The binder covers a surface of the target, UniProt B1L550, formed by one face of a helix, the edge of a neighbouring strand and several loops. Structures and binding effects alike are computed, so they are plausible estimates rather than measurements.

Target sequence: MRLPEELLERARDIHSEAPSHRIKLDRVGSFGLKVPVEFKGFLLLAEADVWVSLPEGRRGVDLSRQVEAIYELSNPPKDPFSLCREAAISLLEKLNYADSSGVSIRFDAPLQDGESLKYYGVEISSIASDEIINKIRVEILGMTACPCTAELIRAYKSSEIAATHTQRSLGILEVSTKAEHPDPDKLASIIERAMSSPLRTYTKRPDEGGLVIRSLSNARLAEDVVREMIHLFLEEFGHLPEDTHILAAVRSMESVHMHDIYAERSFSLDEIRKEISSH

Starting minibinder, 98 residues: SEEEAERLADELRELAERLGYDEIEVTREGNRFTVEAERNGVRVRITVTRDGEEIRVTVEIEKDGKRIRFLYTFTSPEELEKALKEIERIIRLFLEEE

Predicted complex (target, then binder):
Amino acid sequence: MRLPEELLERARDIHSEAPSHRIKLDRVGSFGLKVPVEFKGFLLLAEADVWVSLPEGRRGVDLSRQVEAIYELSNPPKDPFSLCREAAISLLEKLNYADSSGVSIRFDAPLQDGESLKYYGVEISSIASDEIINKIRVEILGMTACPCTAELIRAYKSSEIAATHTQRSLGILEVSTKAEHPDPDKLASIIERAMSSPLRTYTKRPDEGGLVIRSLSNARLAEDVVREMIHLFLEEFGHLPEDTHILAAVRSMESVHMHDIYAERSFSLDEIRKEISSH
Amino acid sequence: SEEEAERLADELRELAERLGYDEIEVTREGNRFTVEAERNGVRVRITVTRDGEEIRVTVEIEKDGKRIRFLYTFTSPEELEKALKEIERIIRLFLEEE
Repeated sequence: MRLPEELLERARDIHSEAPSHRIKLDRVGSFGLKVPVEFKGFLLLAEADVWVSLPEGRRGVDLSRQVEAIYELSNPPKDPFSLCREAAISLLEKLNYADSSGVSIRFDAPLQDGESLKYYGVEISSIASDEIINKIRVEILGMTACPCTAELIRAYKSSEIAATHTQRSLGILEVSTKAEHPDPDKLASIIERAMSSPLRTYTKRPDEGGLVIRSLSNARLAEDVVREMIHLFLEEFGHLPEDTHILAAVRSMESVHMHDIYAERSFSLDEIRKEISSH
Repeated sequence: SEEEAERLADELRELAERLGYDEIEVTREGNRFTVEAERNGVRVRITVTRDGEEIRVTVEIEKDGKRIRFLYTFTSPEELEKALKEIERIIRLFLEEE
């Protein structure tokens, strides 16, 4: 049933009224939208949030226009990074009462793993105002091997080959920048290369043995995994603006403990360069 | 080089022409290249700076008293081509009412 259009002339425009409490809101939006994206030849289902700021003098946000903005840009499916940036700008243009807008998009990215695929987590966002701030977070699992236990066992056995515990570790890189979003595959690669060994979707016994030997030969403290991530990041992305902010972290699910180990460093590019050059 | 700067200027001019702009000013200041255009109350300013292999593109769009500025940084010409296509799509958002 469609109501008569004449009612629009008689009804109050509730959204454009002033609220009884004049309080600005930072984020008013539609969260958990399902959007199709095209990533490196894959059609993926992503989850998106969209929002705008709301000034103290406006009662409500035109929520249908928010949803329309991202859906129009998502058909046909396209690159999620372009979608994210374009949708944030479109929201700010279409909802001219807002001082800022934001879009976040989450998906699992496929990564080639021999004859099969594995997946890693990606969340991107774009916040638009008089400029755009683009953020990407990448999370991927790897394998770490403990160097302390390895050294103790070597001393006990006087062996060339150390035995030690290995475990899954979650590596995290988060980048906030005024430039376009970094390539998530490059971020995932940095994390994997900093670990003792990558994880595989599956292995057969000879390959599994090789993976374990590689891990033992490349044993690293969680602290040194983070340091290696930072080193590799600077090699690949040192060209980003100086005020680009990075978080590098590892959460290691230690196989011999009831608890996890965590290491983290946050920095801007100009900050870390000064720190490194002072030594 | 001067040849690379002229090619970028031609690409930016062509981009503005594809968007329907008819008041297009292109200026050069050393390694800095600026395209300014206005159509139907939508003003754009695109600044390209080339320093060796590093390319920076700053885009400023103004409509109805609102201004937005965004940035691309590159080390390859292929990345520049991708950025120009995205910039064109973004400017079209401001030129269209729907």

The binder's fifth strand makes backbone hydrogen bonds from R69 to target D130 and from T73 to target E180. I68 and F70 on this strand, with I90 and F94 on the second helix, cover the hydrophobic patch of target I89 and I132. Around them, K63, E86 and R89 form salt bridges with target E93, R85 and E86, respectively.

Residues belong to the binder unless marked as the target's. Each mutant is compared with the baseline, the best design so far, which is initially the starting sequence.

## Mutant 1

E79→K and L93→M, both on the second helix, leave the ranking about the same. L93 only grazes the target, whereas the longer methionine rests against target L73, E86 and S90. K79, however, comes near the like charge of target K186. Packing and repulsion may offset each other, and neither replacement is kept.

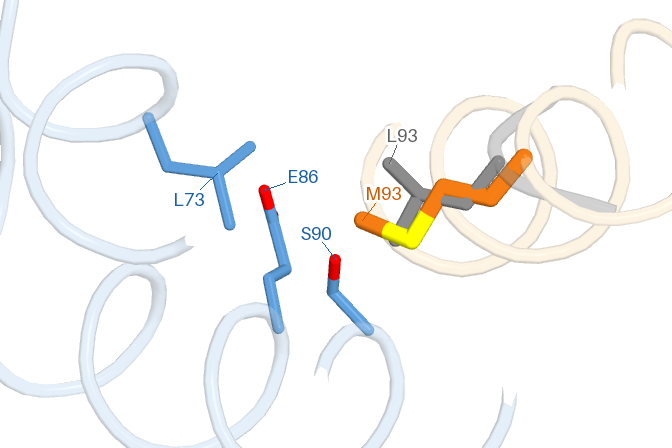
L93→M beside target L73, E86 and S90, with the old side chain gray, the new one orange and target residues blue. Dashes in these pictures mark polar contacts in a single prediction; the discussion ignores those that don't recur across predictions.

## Mutant 2

Combining T73→R on the fifth strand with E79→Y and L93→M gives a design that ranks far worse. In the baseline, T73 bonds through its backbone to target E180, but the mutant cannot be placed reliably on the target. No single replacement can be blamed, and all are discarded.

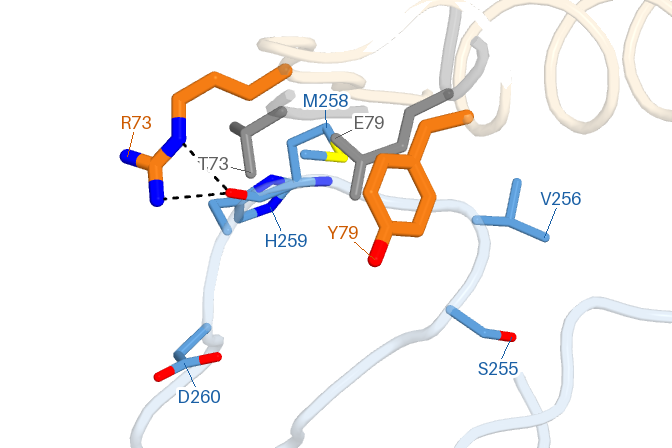
T73→R and E79→Y near target S255, V256 and M258, with the old binder superposed on the new pose.

## Mutant 3

With L71→E and T73→R on the fifth strand, the binder is predicted to bind more tightly. L71 only skims the facing loop, whereas E71 lies against target K178 and pairs its backbone with that of target E180. R73 retains its backbone bond and adds packing against target A179 and P241. Closer engagement of this loop probably explains the gain, and the pair enters the baseline.

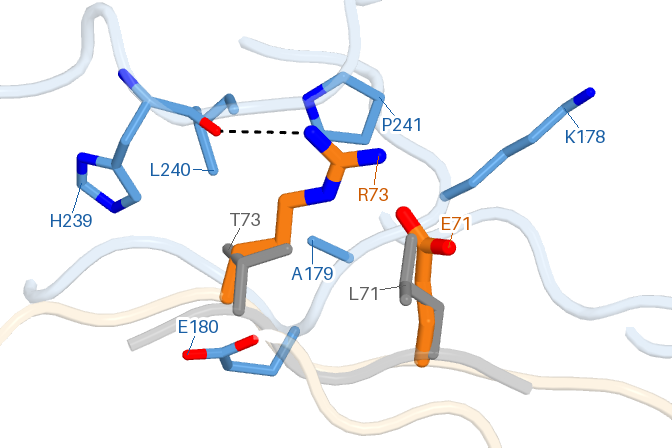
L71→E and T73→R beside target K178, A179, E180 and P241.

## Mutant 4

K66→L, E71→I and L93→N together underperform severely in silico, leaving no dependable binding position. In the baseline, K66 donates hydrogen bonds to the backbone of target N96 and A98, which a leucine side chain cannot do. E71 and L93 also touch the target, so any of the replacements could contribute. The baseline stands.

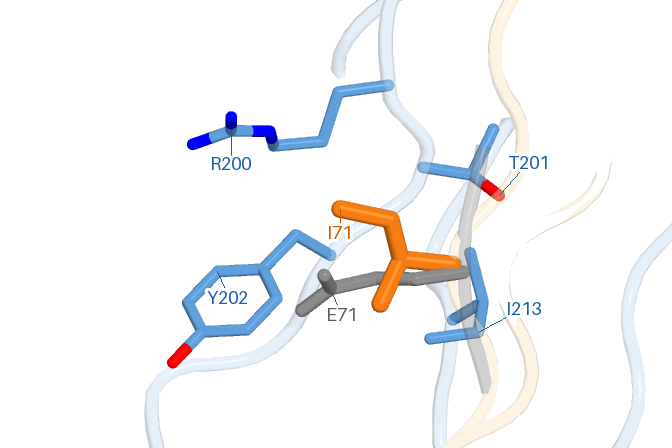
E71→I near target R200, Y202 and I213, with the old binder overlaid on the new pose.

## Mutant 5

The reversions E71→L and R73→T, joined by L93→M, yield what is expected to be a much weaker binder, and it is dropped. Its placement is uncertain. Giving up the added contacts with the target's K178–E180 loop can be only part of the reason, since mutant 1 has the same residues at these positions and still docks.

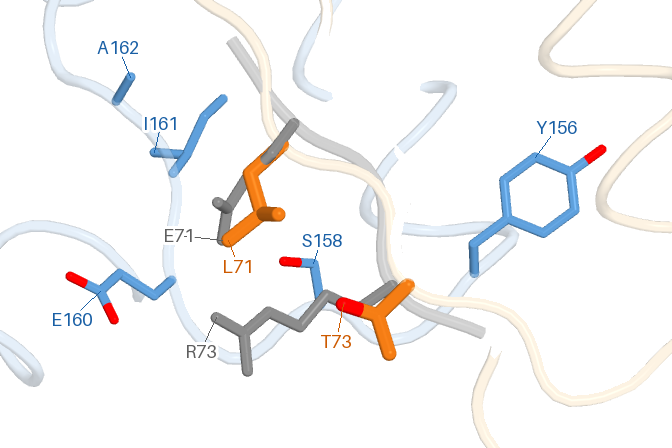
E71→L and R73→T near target Y156, E160 and I161, with the old binder superposed on the new pose.

## Mutant 6

L12→F on the first helix, F74→V on the fifth strand and A83→V on the second helix rank level with the baseline and are not retained. F74's faint contact with target E180 disappears, and none of the new side chains steadily touches the target. Elsewhere, I68 gains contact with target I132 while R73 loses target A179, possibly an even exchange.

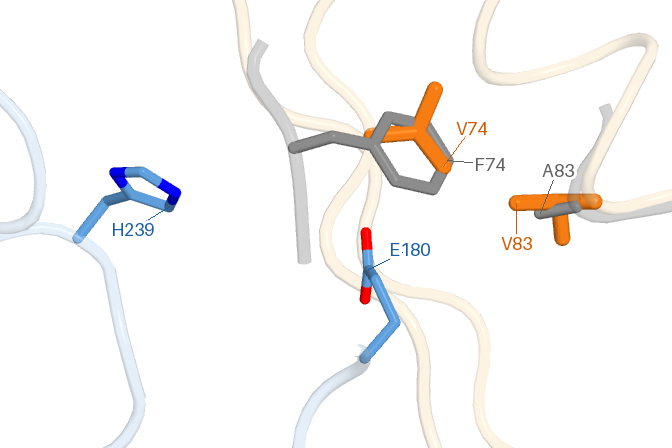
F74→V and A83→V with target E180 and H239.

## Mutant 7

On its own, L12→F ranks worse and is set aside. Position 12 lies off the interface, and the shifts at I68 and R73 match those in mutant 6, so these contacts do not explain the difference. The valines in that mutant may help the fold accommodate the larger ring.

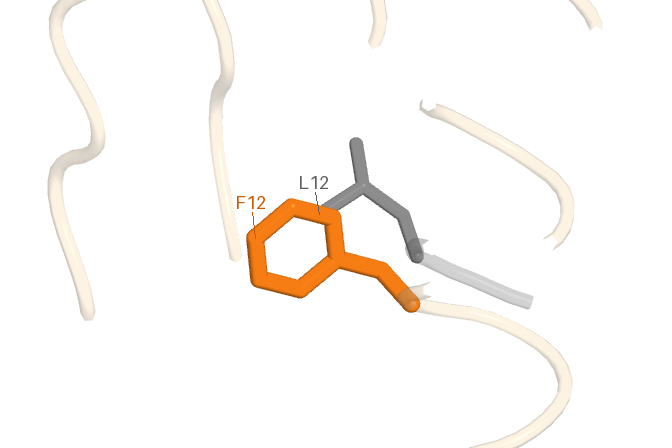
L12→F, with no target residue close enough to draw.

## Mutant 8

When L12→F is accompanied by V44→I on the third strand, E79→K and A83→I, the design slightly outperforms the baseline in silico. Only K79 reaches the target, brushing its E180, while R69 loses a backbone bond to target I132. A positive charge near that glutamate may help, but its effect is not isolated. All four replacements are carried forward.

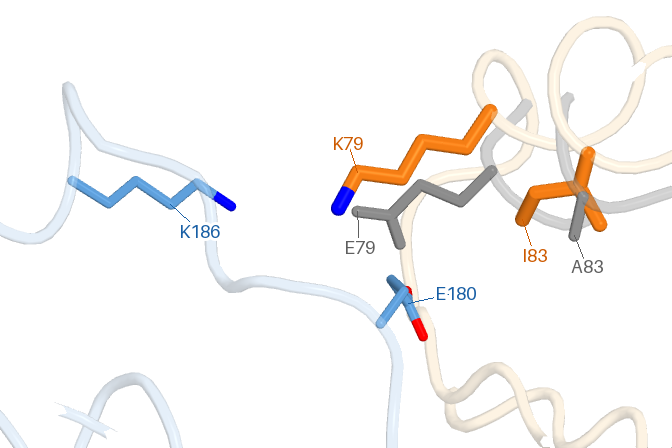
E79→K and A83→I with target E180 and K186.

## Mutant 9

Three reversions, I44→V, E71→L and R73→T, make little difference to predicted binding. T73 gives up the arginine's contacts with target A179, H239, L240 and P241, but both L71 and T73 bond through their backbones to target E180, and R69 regains target I132. In this background, backbone pairing seems to matter more than the charged side chains. The baseline is unchanged.

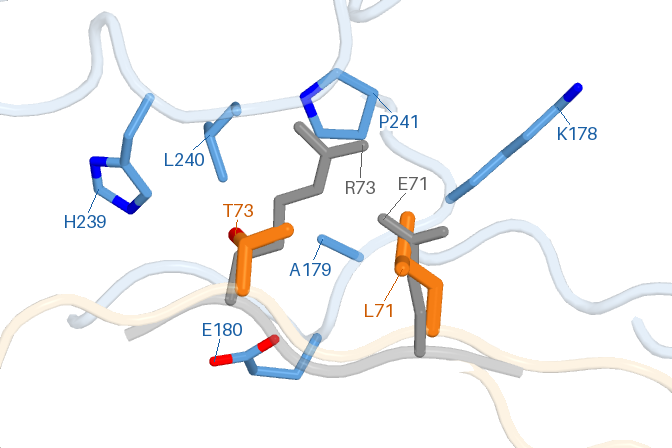
E71→L and R73→T beside target K178–E180 and H239–P241.

## Mutant 10

A binder carrying I44→V and K79→Y is predicted to bind more weakly and is rejected. The lysine's glancing contact with target E180 gives way to an equally light one with target D183, although R69 again recovers target I132. Since I44→V also occurs in the neutral mutant 9, the tyrosine is the likelier cause.

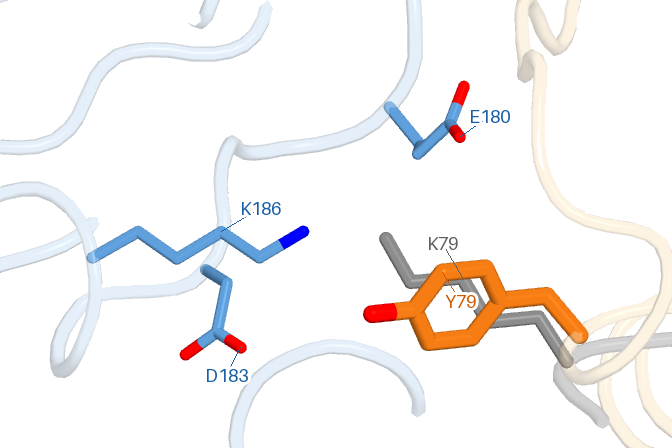
K79→Y with target E180, D183 and K186.

## Mutant 11

I68→M on the fifth strand and E86→H on the second helix rank far below the baseline, which stays. No trustworthy complex emerges. Beforehand, I68 rests on target I89, while E86 hydrogen-bonds to target S82 and pairs with target R85. A mostly neutral histidine would forfeit that salt bridge, though the flexible methionine may also disturb the hydrophobic patch.

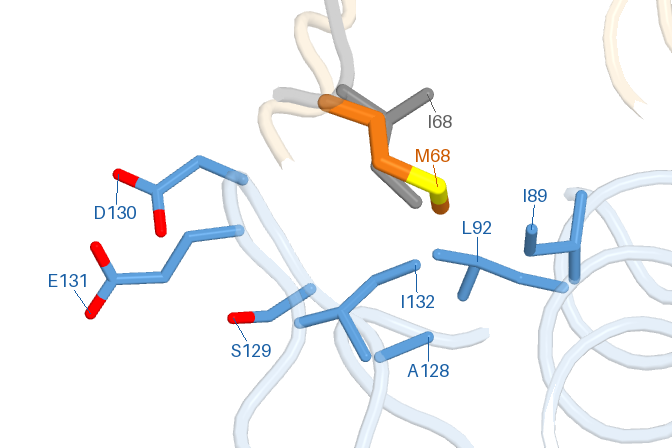
I68→M among target I89, L92, D130 and I132.

## Mutant 12

The combination of A5→L on the first helix with K66→R, E71→L and R73→V is expected to be a stronger binder. Where K66 bonds only to the backbone of target N96, R66 reaches the backbone of target L92, N96 and A98 and leans on that leucine. L71 and V73 preserve the bonds to target E180, while L5 has no steady partner. Arginine's broad hydrogen-bonding head is a plausible contributor, but the replacements arrive together, and all join the baseline.

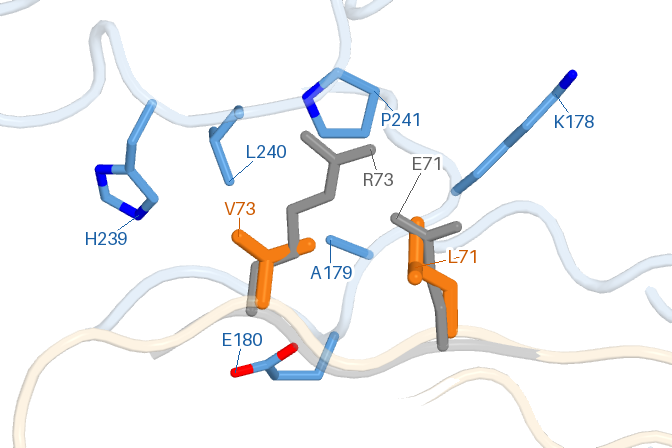
E71→L and R73→V beside target K178, A179, E180 and H239.

## Mutant 13

The charge reversal R92→E on the second helix underperforms in silico and is not adopted. Neither side chain has a lasting target contact. However, R66 loses its bond to target L92 and I68 leaves target I132, even as E98 gains a salt bridge with target R65. The cost therefore appears indirect, perhaps a small shift in how the binder sits.

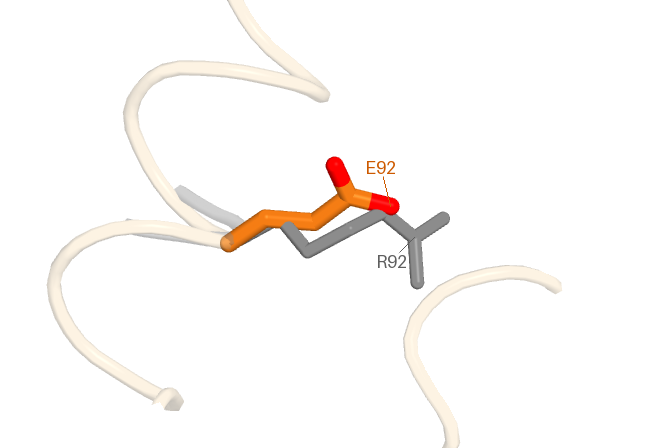
R92→E, with no target residue within drawing distance.

## Mutant 14

E6→R and E11→K on the first helix have no appreciable effect on the ranking. Both positions remain clear of the target. The terminal E98 picks up a salt bridge with target R65 and touches target K94, but also approaches the like charge of target E68, which may cancel any benefit. Neither replacement is retained.

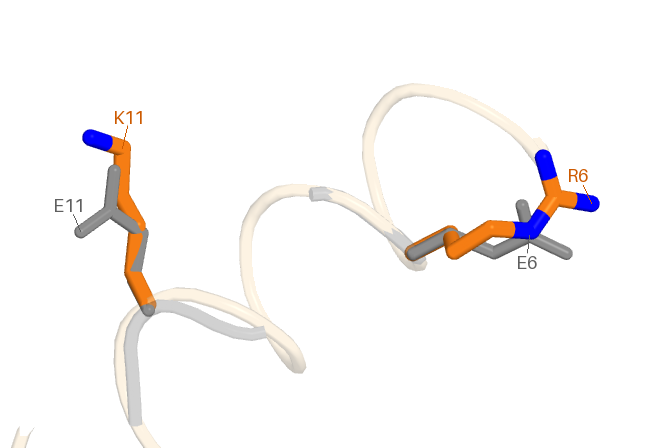
E6→R and E11→K, with no target residue near enough to show.

## Mutant 15

With L71→M and, at the chain's end, E98→R, the design is predicted to bind slightly more tightly. M71 still lies against target K178 and A179, although its backbone bond to target E180 is gone. Unlike the unpartnered E98, R98 forms a salt bridge with target E93. That pairing may supply the small gain, but it is not tested alone. Both replacements pass into the baseline.

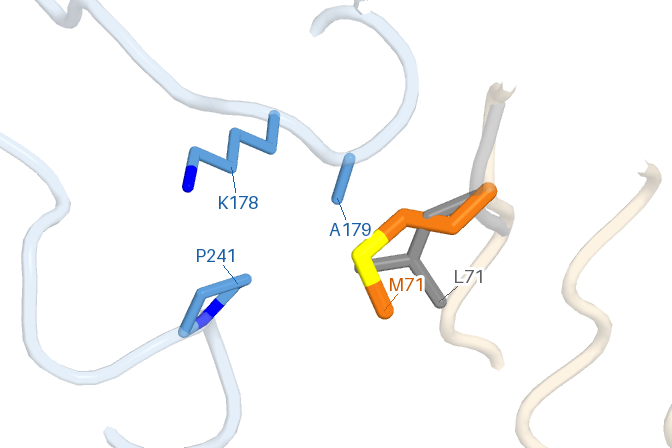
L71→M beside target K178, A179 and P241.

## Mutant 16

R50→V on the third strand and I83→Y on the second helix rank far worse, with no well-defined position on the target. Neither original residue has a steady target contact, so the interface offers no explanation. A bulky tyrosine or the loss of the arginine might upset the binder's own fold. The mutant is discarded.

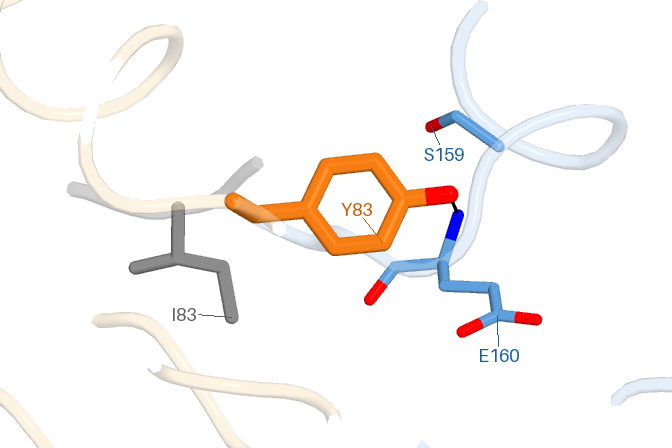
I83→Y near target S159 and E160, with the old binder overlaid on the new pose.

## Mutant 17

Weaker binding is predicted for L8→I on the first helix together with the reversions M71→L and R98→E. L71 recovers its bond to target E180, and K79 and E97 find salt bridges with target E180 and R65. Against this, position 98 loses target E93, R69 loses target I132 and V73 loses target H239. The losses seem to dominate, though I8 may also contribute, and the baseline holds.

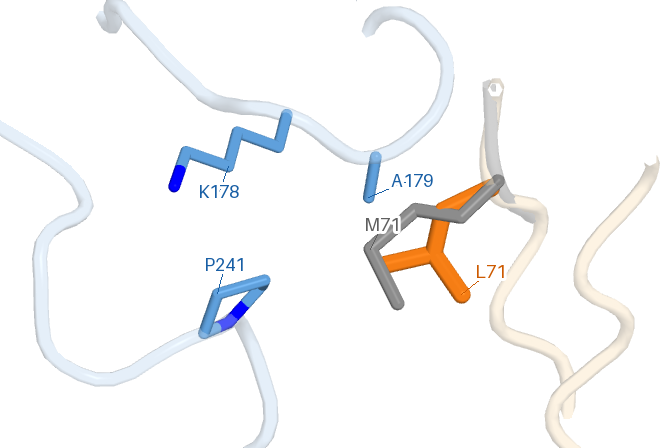
M71→L beside target K178, A179 and P241.

## Mutant 18

E54→H on the fourth strand, R66→W and E86→Y are expected to produce a far weaker binder, and none is kept. The mutant's docking is unreliable. E54 scarcely meets target H239, whereas R66 grips the backbone around target N96 and E86 pairs with target R85. Aromatic rings probably cannot reproduce these polar anchors, although their separate effects are unknown.

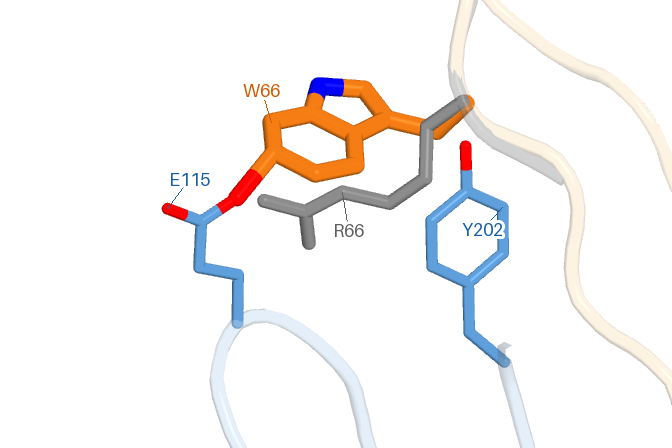
R66→W near target E115 and Y202, with the old binder superposed on the new pose.

## Mutant 19

M71→L and R98→E, this time with F94→W on the second helix, rank worse and are not adopted. Tryptophan covers target I89 and E93 just as phenylalanine does, while L93 loses target S90. The salt bridge from position 98 disappears, and E98 and E96 approach target E72 and E93, respectively. This repulsion plausibly outweighs L71's restored backbone bond.

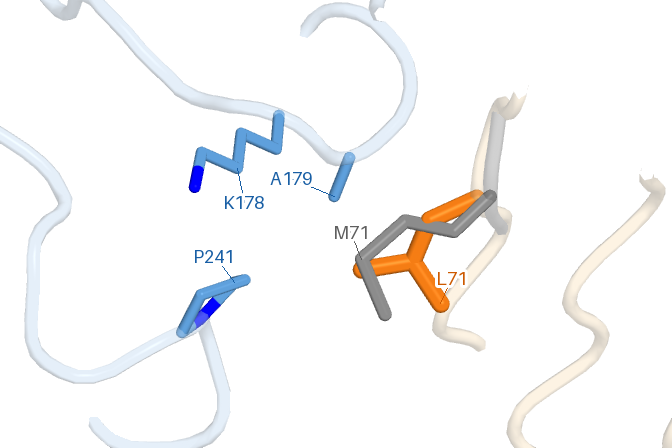
M71→L with target K178, A179 and P241.

## The resulting design

Mutant 15 is the best design overall and ranks far better than the start. It carries A5→L, L12→F, V44→I, K66→R, L71→M, T73→V, E79→K, A83→I and E98→R, and its interface is predicted with confidence.

Final sequence: SEEELERLADEFRELAERLGYDEIEVTREGNRFTVEAERNGVRIRITVTRDGEEIRVTVEIEKDGRRIRFMYVFTSPEKLEKILKEIERIIRLFLEER

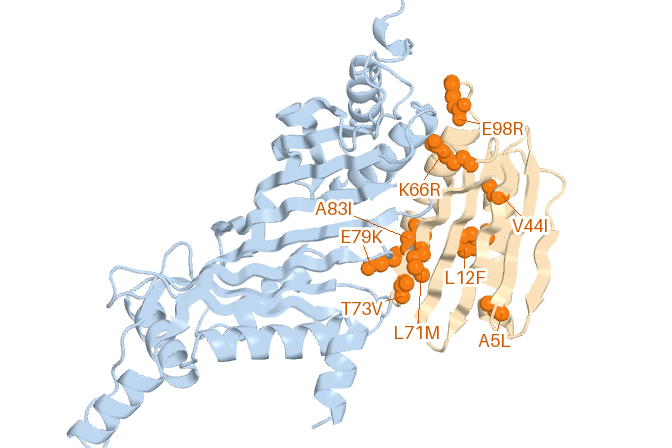
The whole final complex, with the target pale blue, the binder pale orange and side chains that differ from the start as orange spheres.

The predictions favor a hydrophobic centre, with I68, F70, I90 and F94 over target I89 and I132, beside a strand that bonds through its backbone to target D130, I132 and E180. Positions 71 and 73 on that strand are permissive. Depending on the background, glutamate, leucine or methionine serves at 71, and arginine, threonine or valine at 73.

At the rim, the preferred designs offer arginine at 66 to the backbone of target L92, N96 and A98, and glutamate at 86 to target S82 and R85. Positive side chains at 63, 89 and 98 meet target E86 and E93. More tentatively, since most replacements come in groups, the predictions favor avoiding hydrophobic residues at 66, aromatic rings at 79, 83 and 86, and negative charge at 92 and 98, on the end of the binder that approaches the target's acidic helix face.